A nanobody against a STAS domain-containing protein

The starting design is a nanobody of 122 residues, seated on a largely helical face of a STAS domain-containing protein from Alteromonadales. All complexes described here are modelled, and every binding outcome is a prediction drawn from them, not a measurement.

Target sequence: MINLANAQAHKIVSLPNDFSGFAVDGFKDEFEGLVDTDTDFIILDFSKTEFIDSSGIGAVVFLYKRIEKKSHKLSLLNVTGQPFKLMNLLRVDKTIPFIDSI

Starting nanobody sequence: EVQLVESGGGLVQPGGSLRLSCAASGFTFSKYVMSWVRQAPGKGLEWVADISYDGGEKYYVDSVKGRFTISRDNAKKSLYLQMNSLRAEDTAVYYCARLEFDIESIELTEHRGQGTLVTVSS

Modelled complex:
Amino acid sequence: MINLANAQAHKIVSLPNDFSGFAVDGFKDEFEGLVDTDTDFIILDFSKTEFIDSSGIGAVVFLYKRIEKKSHKLSLLNVTGQPFKLMNLLRVDKTIPFIDSI
Amino acid sequence: EVQLVESGGGLVQPGGSLRLSCAASGFTFSKYVMSWVRQAPGKGLEWVADISYDGGEKYYVDSVKGRFTISRDNAKKSLYLQMNSLRAEDTAVYYCARLEFDIESIELTEHRGQGTLVTVSS
């Protein structure tokens, strides 16, 4: 059984309930670490996230561009409610994959 | 040239009401998601409300739900924010904003006007 494939399959970061303004600033260092990681699959978990604004979406989009330049993958897990509705209205989901399970 | 001009701000007592307006020009207004954002003194920008292209979907930050109503008139190229039961913490410069995600460049763009000041004070 190959445990290394599972250990390197993904890296998950859980976003807070309110991913806007001040909260986004608090995630800048962690997002930089995700760009620098050796992990091929990176996941932002929105299961606790009930609200996002344009700064939050901008941070996610910027992270996506940098991850894609390294030929790694970013997916958004459990996007529902207001975050889903706003990102769907803006058609962000046509570029960044939304997933319900890993 | 994209232009967004906010108006309707002023001084109001707590519990009062104001209606903000935003006149849009230089783009096809009916094709864009529009937002109100605000900046309280000494603080960063805070999202207040979004409205879909046709006005059928509206979303609000929790602190204004039940008190504020976003609306739009696509024929008049205008965005509105009706603010009722105003509180001191609603004091801010309010901006009309156009949001756009560009799939090809993978960029989120926000165009804001110059803002209109709302002061809620005894």

Numbering runs sequentially along each chain and follows no antibody scheme. From the binder's CDR3 loop, Phe101 rests against the target's Val61, Leu90, Val92 and Thr95, Leu99 against Leu90, Ile106 against Tyr64, Lys65 and Thr95, and Leu108 against Ser54, Ile57 and Gly58. The target's Lys65 also takes a salt bridge from Glu107 and a hydrogen bond from the backbone of Ser105. Outside this loop, Val33 of CDR1 meets the target's Leu89 and Leu90, Tyr59 of CDR2 meets Lys85 and Leu89, and framework Trp47 meets Phe51. This design is the first reference. Each candidate is made from the current reference and replaces it only by outperforming it.

The first candidate has alanine in place of Tyr59, and predicted affinity is about the same. Alanine keeps the contact with the target's Lys85 but no longer reaches Leu89, which suggests that the ring contributes little overall. The reference stands.

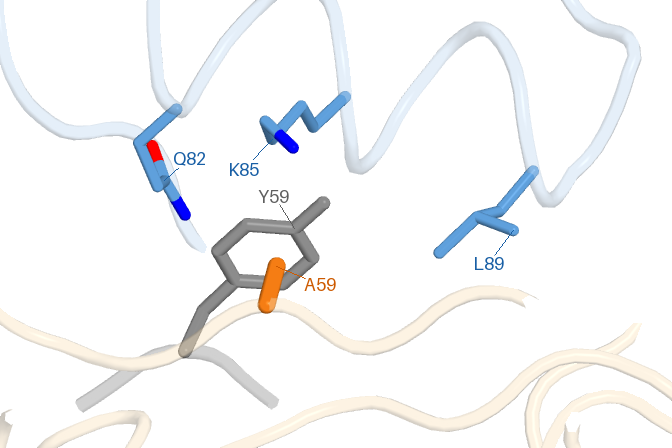
Alanine in place of Tyr59, with the old side chain gray, the new one orange and the target's Gln82, Lys85 and Leu89 blue. Only one of the repeated predictions is pictured each time, with dashes for its possible hydrogen bonds; the text goes by what most predictions agree on, which may be fewer bonds.

Valine in place of Ile106 performs much like the reference in silico and is not kept. The shorter side chain still meets the target's Tyr64, Lys65 and Thr95, and its backbone gains a hydrogen bond to Lys65 as the binder's Ser105 loses one.

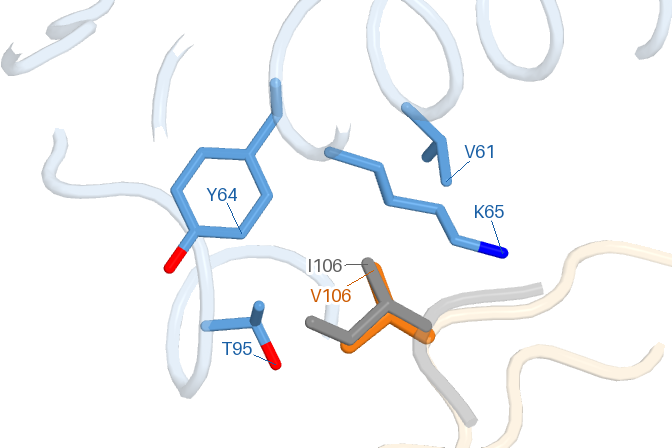
Valine in place of Ile106, beside the target's Val61, Tyr64, Lys65 and Thr95.

With valine in place of Glu57 and tryptophan in place of Ile106, predicted affinity is far lower, and both mutations are dropped. Glu57, in CDR2, only grazes the target's Leu89, whereas Ile106 lies well within the interface. Crowding by tryptophan is plausible, but the candidate cannot be placed reliably on the target and neither mutation is tested alone.

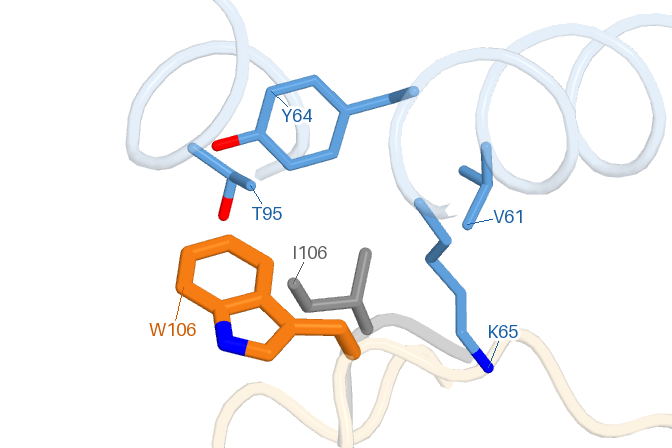
Tryptophan in place of Ile106, beside the target's Val61, Tyr64, Lys65 and Thr95.

Isoleucine in place of Leu108 leaves predicted affinity essentially unchanged. It retains the target's Ile57 while giving up Ser54 and Gly58, so a hydrocarbon side chain of this size seems to serve with either branching pattern. Leucine stays.

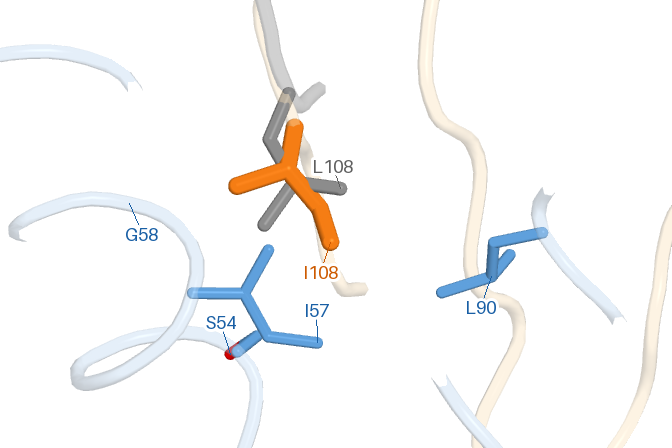
Isoleucine in place of Leu108, near the target's Ser54, Ile57, Gly58 and Leu90.

The candidate with threonine in place of Leu108 is expected to be a much weaker binder and is set aside. No dependable pose emerges, so its contacts are unknown. Threonine branches like the tolerated isoleucine but is smaller and carries a hydroxyl, which suggests that the patch around the target's Ile57 needs nonpolar bulk.

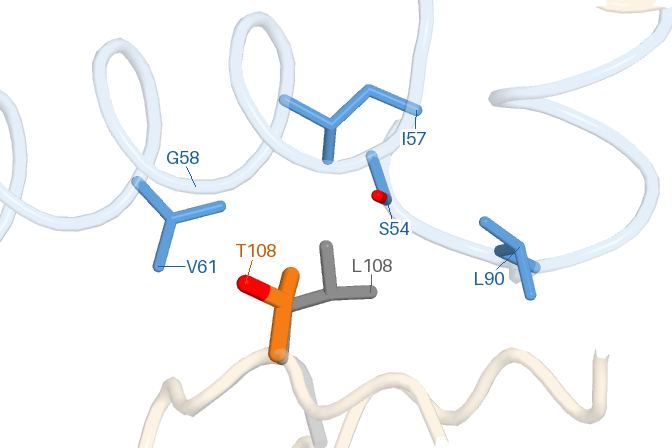
Threonine in place of Leu108, near the target's Ser54, Ile57, Gly58, Val61 and Leu90.

With tyrosine in place of Asp50, the modelled interface improves. The CDR2 aspartate scarcely reaches the target's Leu86, while tyrosine lies against both Leu86 and Leu89. A ring probably suits these leucines better than a short carboxylate, which is costly to withdraw from water. This candidate becomes the reference.

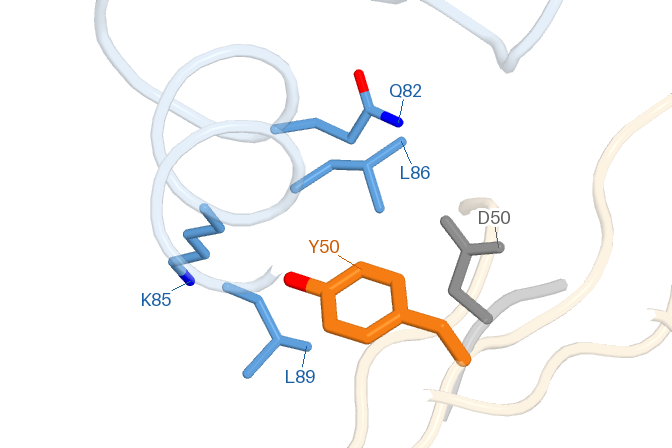
Tyrosine in place of Asp50, with the target's Gln82, Lys85, Leu86 and Leu89.

A candidate combining tyrosine in place of Ile106 with aspartate in place of Leu108 underperforms severely in silico and is discarded. Two aliphatic side chains at the interface are replaced, and no trustworthy pose remains. A charge beside the target's Ile57 is a likely liability, given the threonine result, but the larger ring at 106 may also contribute.

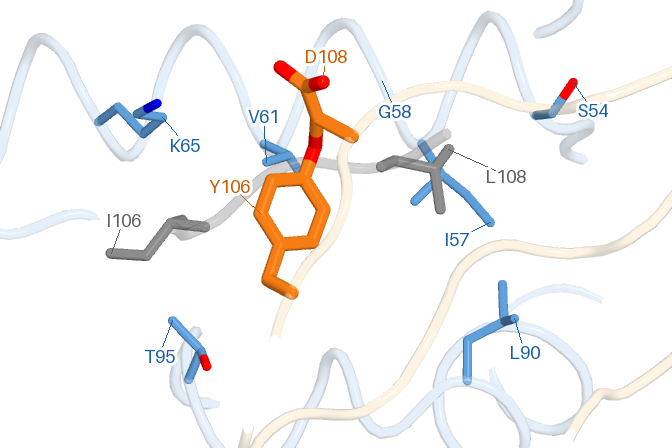
Tyrosine in place of Ile106 and aspartate in place of Leu108, overlaid on the reference pose near the target's Ser54, Ile57, Val61, Lys65 and Thr95.

Aspartate in place of Tyr50, together with phenylalanine in place of Tyr59, lowers predicted affinity. Position 50 keeps the target's Leu86 but loses Leu89, and position 59 keeps Lys85 but loses Gln82, which it touches in the reference. Undoing the earlier gain at 50 could explain the result, although the pair does not separate the effects. Both tyrosines remain.

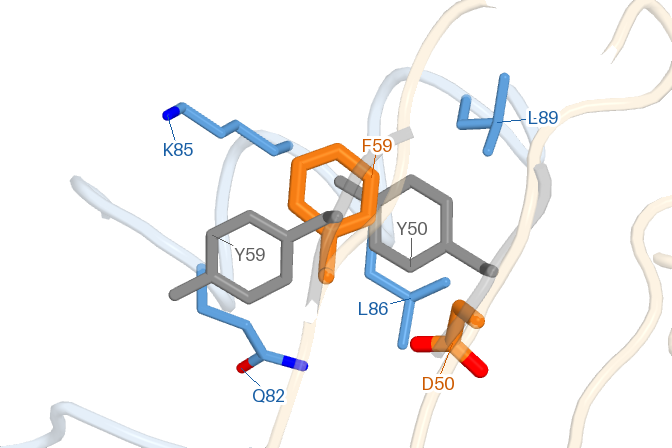
Aspartate in place of Tyr50 and phenylalanine in place of Tyr59, with the target's Gln82, Lys85, Leu86 and Leu89.

Glutamate in place of both Ile103 and Ser105 raises predicted affinity, and the pair enters the reference. Ile103 only brushes the target's Thr95, and Glu103 lies just as loosely by Arg91, Lys94 and Thr95. Position 105 keeps its backbone hydrogen bond to Lys65, while the binder's Tyr53 gains contact with Leu89. Added negative charge on CDR3 may complement these basic target residues, but the direct contacts explain little and neither mutation can be credited alone.

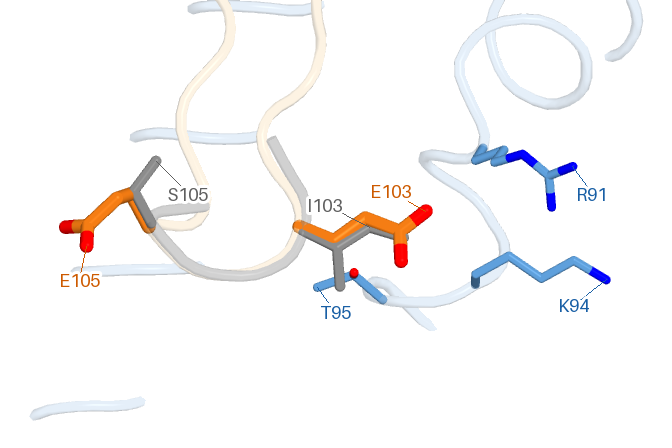
Glutamate in place of Ile103 and Ser105, near the target's Arg91, Lys94 and Thr95.

Leucine in place of Tyr59 outperforms the reference in silico and is carried forward. Tyrosine by now touches only the target's Lys85, whereas leucine reaches Lys85, Leu86 and Leu89. The binder's Tyr50 also gains a hydrogen bond to the backbone of the target's Ser54, and Leu99 and Leu108 close onto Leu90, although Ile106 loses Thr95. The benefit may come from a better seating of the whole binder.

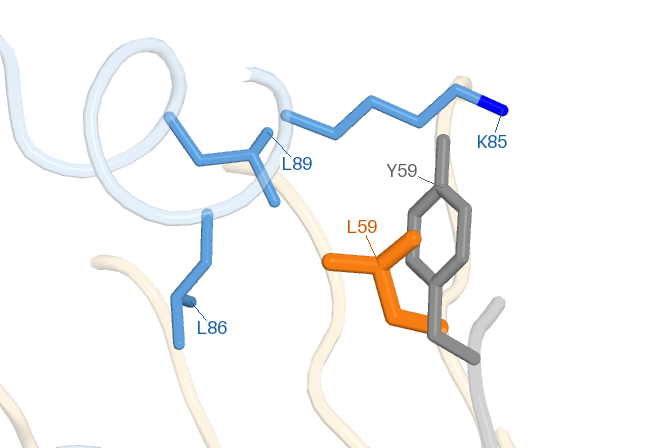
Leucine in place of Tyr59, beside the target's Lys85, Leu86 and Leu89.

With glutamine in place of Tyr53, predicted affinity holds steady. The CDR2 tyrosine hydrogen-bonds to the backbone of the target's Leu89 and leans on Arg91, while glutamine merely skims Leu89. The contacts do not explain why this loss costs so little. Tyrosine is retained.

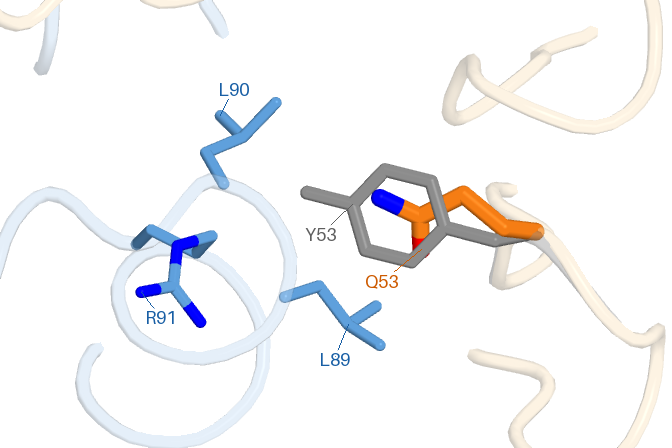
Glutamine in place of Tyr53, beside the target's Leu89, Leu90 and Arg91.

Given isoleucine in place of Tyr50 and aspartate in place of Glu105, the modelled interface deteriorates, and the reference stands. Isoleucine still meets the target's Leu86 but cannot hydrogen-bond to Ser54, and the binder's Leu99 and Leu108 part from Leu90. Aspartate preserves the backbone bond to Lys65, so position 50 is the likelier cause, though it is not isolated.

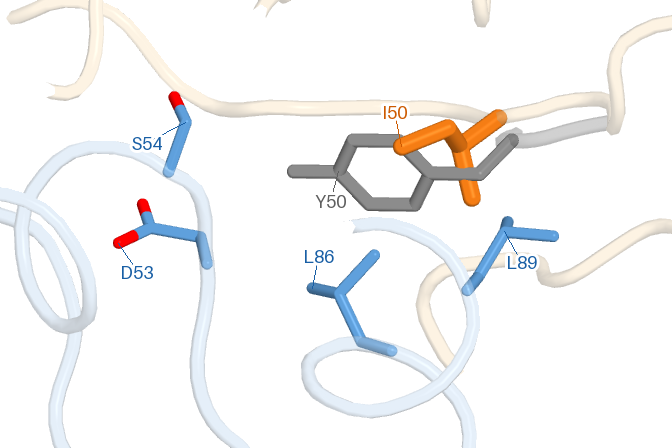
Isoleucine in place of Tyr50, with the target's Asp53, Ser54, Leu86 and Leu89.

Aspartate in place of Ile106 is expected to give a weaker binder and is not adopted. Both residues contact the target's Tyr64 and Lys65, so the difference presumably lies in chemistry. A carboxylate is a poor partner for an aromatic ring and the hydrocarbon stem of a lysine.

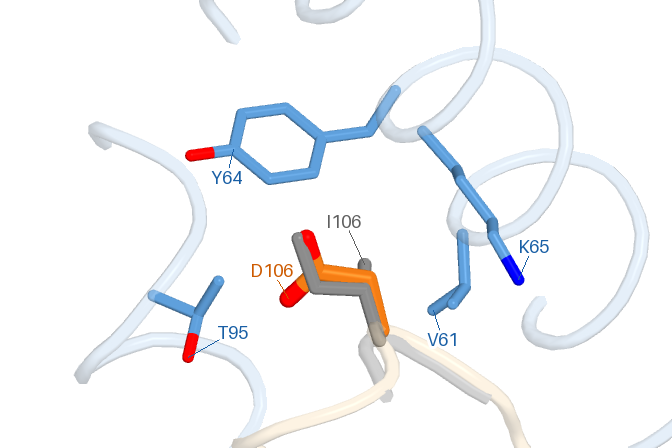
Aspartate in place of Ile106, beside the target's Val61, Tyr64, Lys65 and Thr95.

Alanine in place of Ser52 makes no appreciable difference to predicted affinity. Contact between this CDR2 position and the target's Leu89 becomes marginal, suggesting that neither it nor the hydroxyl matters much. Serine stays.

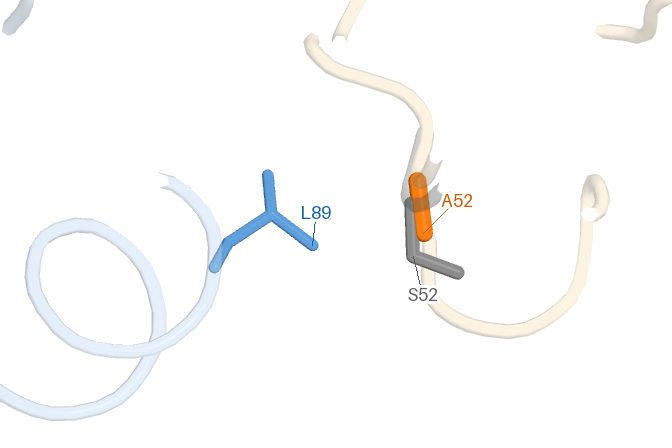
Alanine in place of Ser52, next to the target's Leu89.

With aspartate in place of Tyr50 as the sole mutation, predicted affinity is far lower. Aspartate touches the target's Leu86 but lacks the bond to Ser54, and the binder's Val33, Leu59 and Leu99 lose Leu89, Lys85 and Leu90, respectively. New contacts, including a salt bridge from Glu103 to the target's Arg91, do not compensate. Tyrosine appears to support the packing around it and is kept.

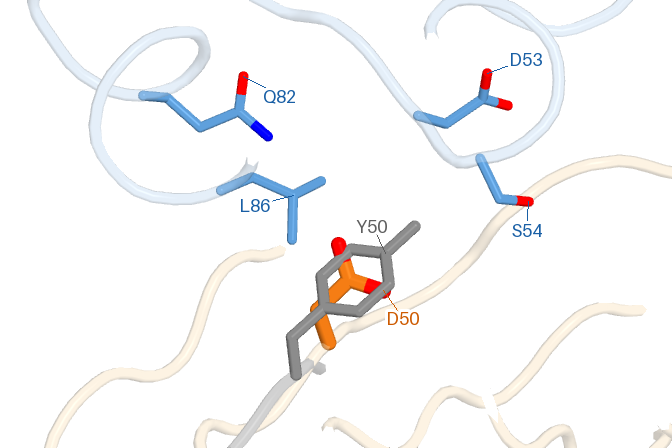
Aspartate in place of Tyr50, with the target's Asp53, Ser54, Gln82 and Leu86.

Glycine in place of Ser52, paired with phenylalanine in place of Leu59, performs on a par with the reference in silico. Glycine hardly reaches the target's Leu89, and phenylalanine trades Lys85, Leu86 and Leu89 for Phe51 and Gln82. The binder's Tyr50 loses its bond to Ser54 and Leu108 loses Leu90, while Glu103 gains a salt bridge to Arg91. These changes may offset one another, and neither mutation is kept.

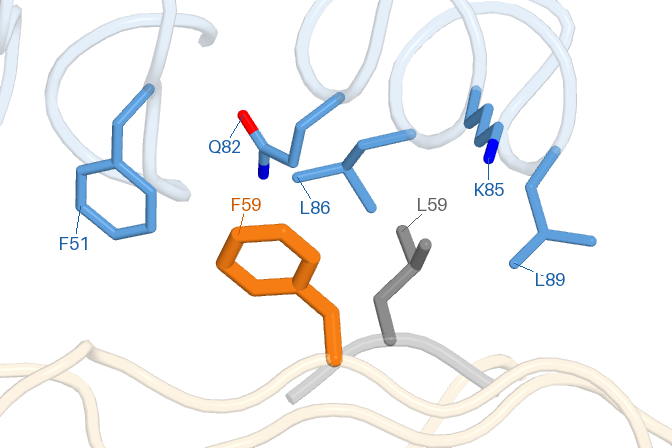
Phenylalanine in place of Leu59, with the target's Phe51, Gln82, Lys85, Leu86 and Leu89.

The best design overall carries tyrosine in place of Asp50, leucine in place of Tyr59, and glutamate in place of Ile103 and Ser105. Its predicted affinity is far higher than that of the start, and its interface is modelled with confidence.

Final nanobody sequence: EVQLVESGGGLVQPGGSLRLSCAASGFTFSKYVMSWVRQAPGKGLEWVAYISYDGGEKLYVDSVKGRFTISRDNAKKSLYLQMNSLRAEDTAVYYCARLEFDEEEIELTEHRGQGTLVTVSS

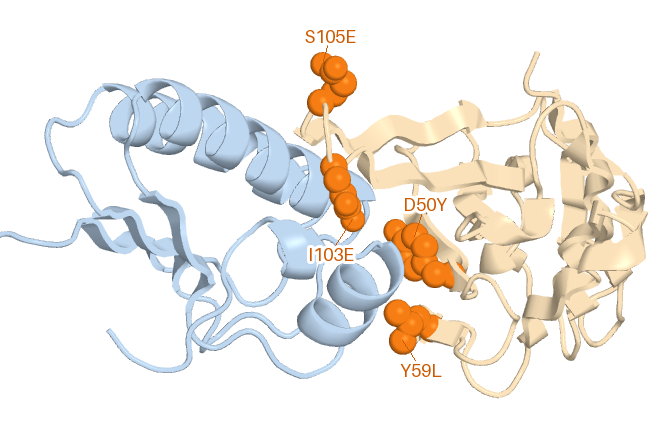
The whole final complex, with the target pale blue, the binder pale orange and the side chains that differ from the start as orange spheres.

The predictions favor a binder that covers this target's nonpolar helical surface with nonpolar side chains. The clearest preferences are tyrosine at binder position 50, against the target's Leu86, and leucine or isoleucine at 108, against Ile57. Isoleucine or valine suits 106, beside the target's Tyr64 and Lys65. Leucine is favored over tyrosine at 59, although that position accepts varied shapes, and 52 and 53 tolerate the replacements tried. The binder's Val33, Leu99, Phe101 and Glu107 also line the interface, but no candidate tests them.

Negative charge is favored as the glutamate pair at 103 and 105, near the target's Lys65, Arg91 and Lys94. The predictions argue against aspartate at 50 or 106 and against a small polar residue at 108. Aspartate at 108 and large aromatic residues at 106 also warrant caution, although they appear only alongside other mutations.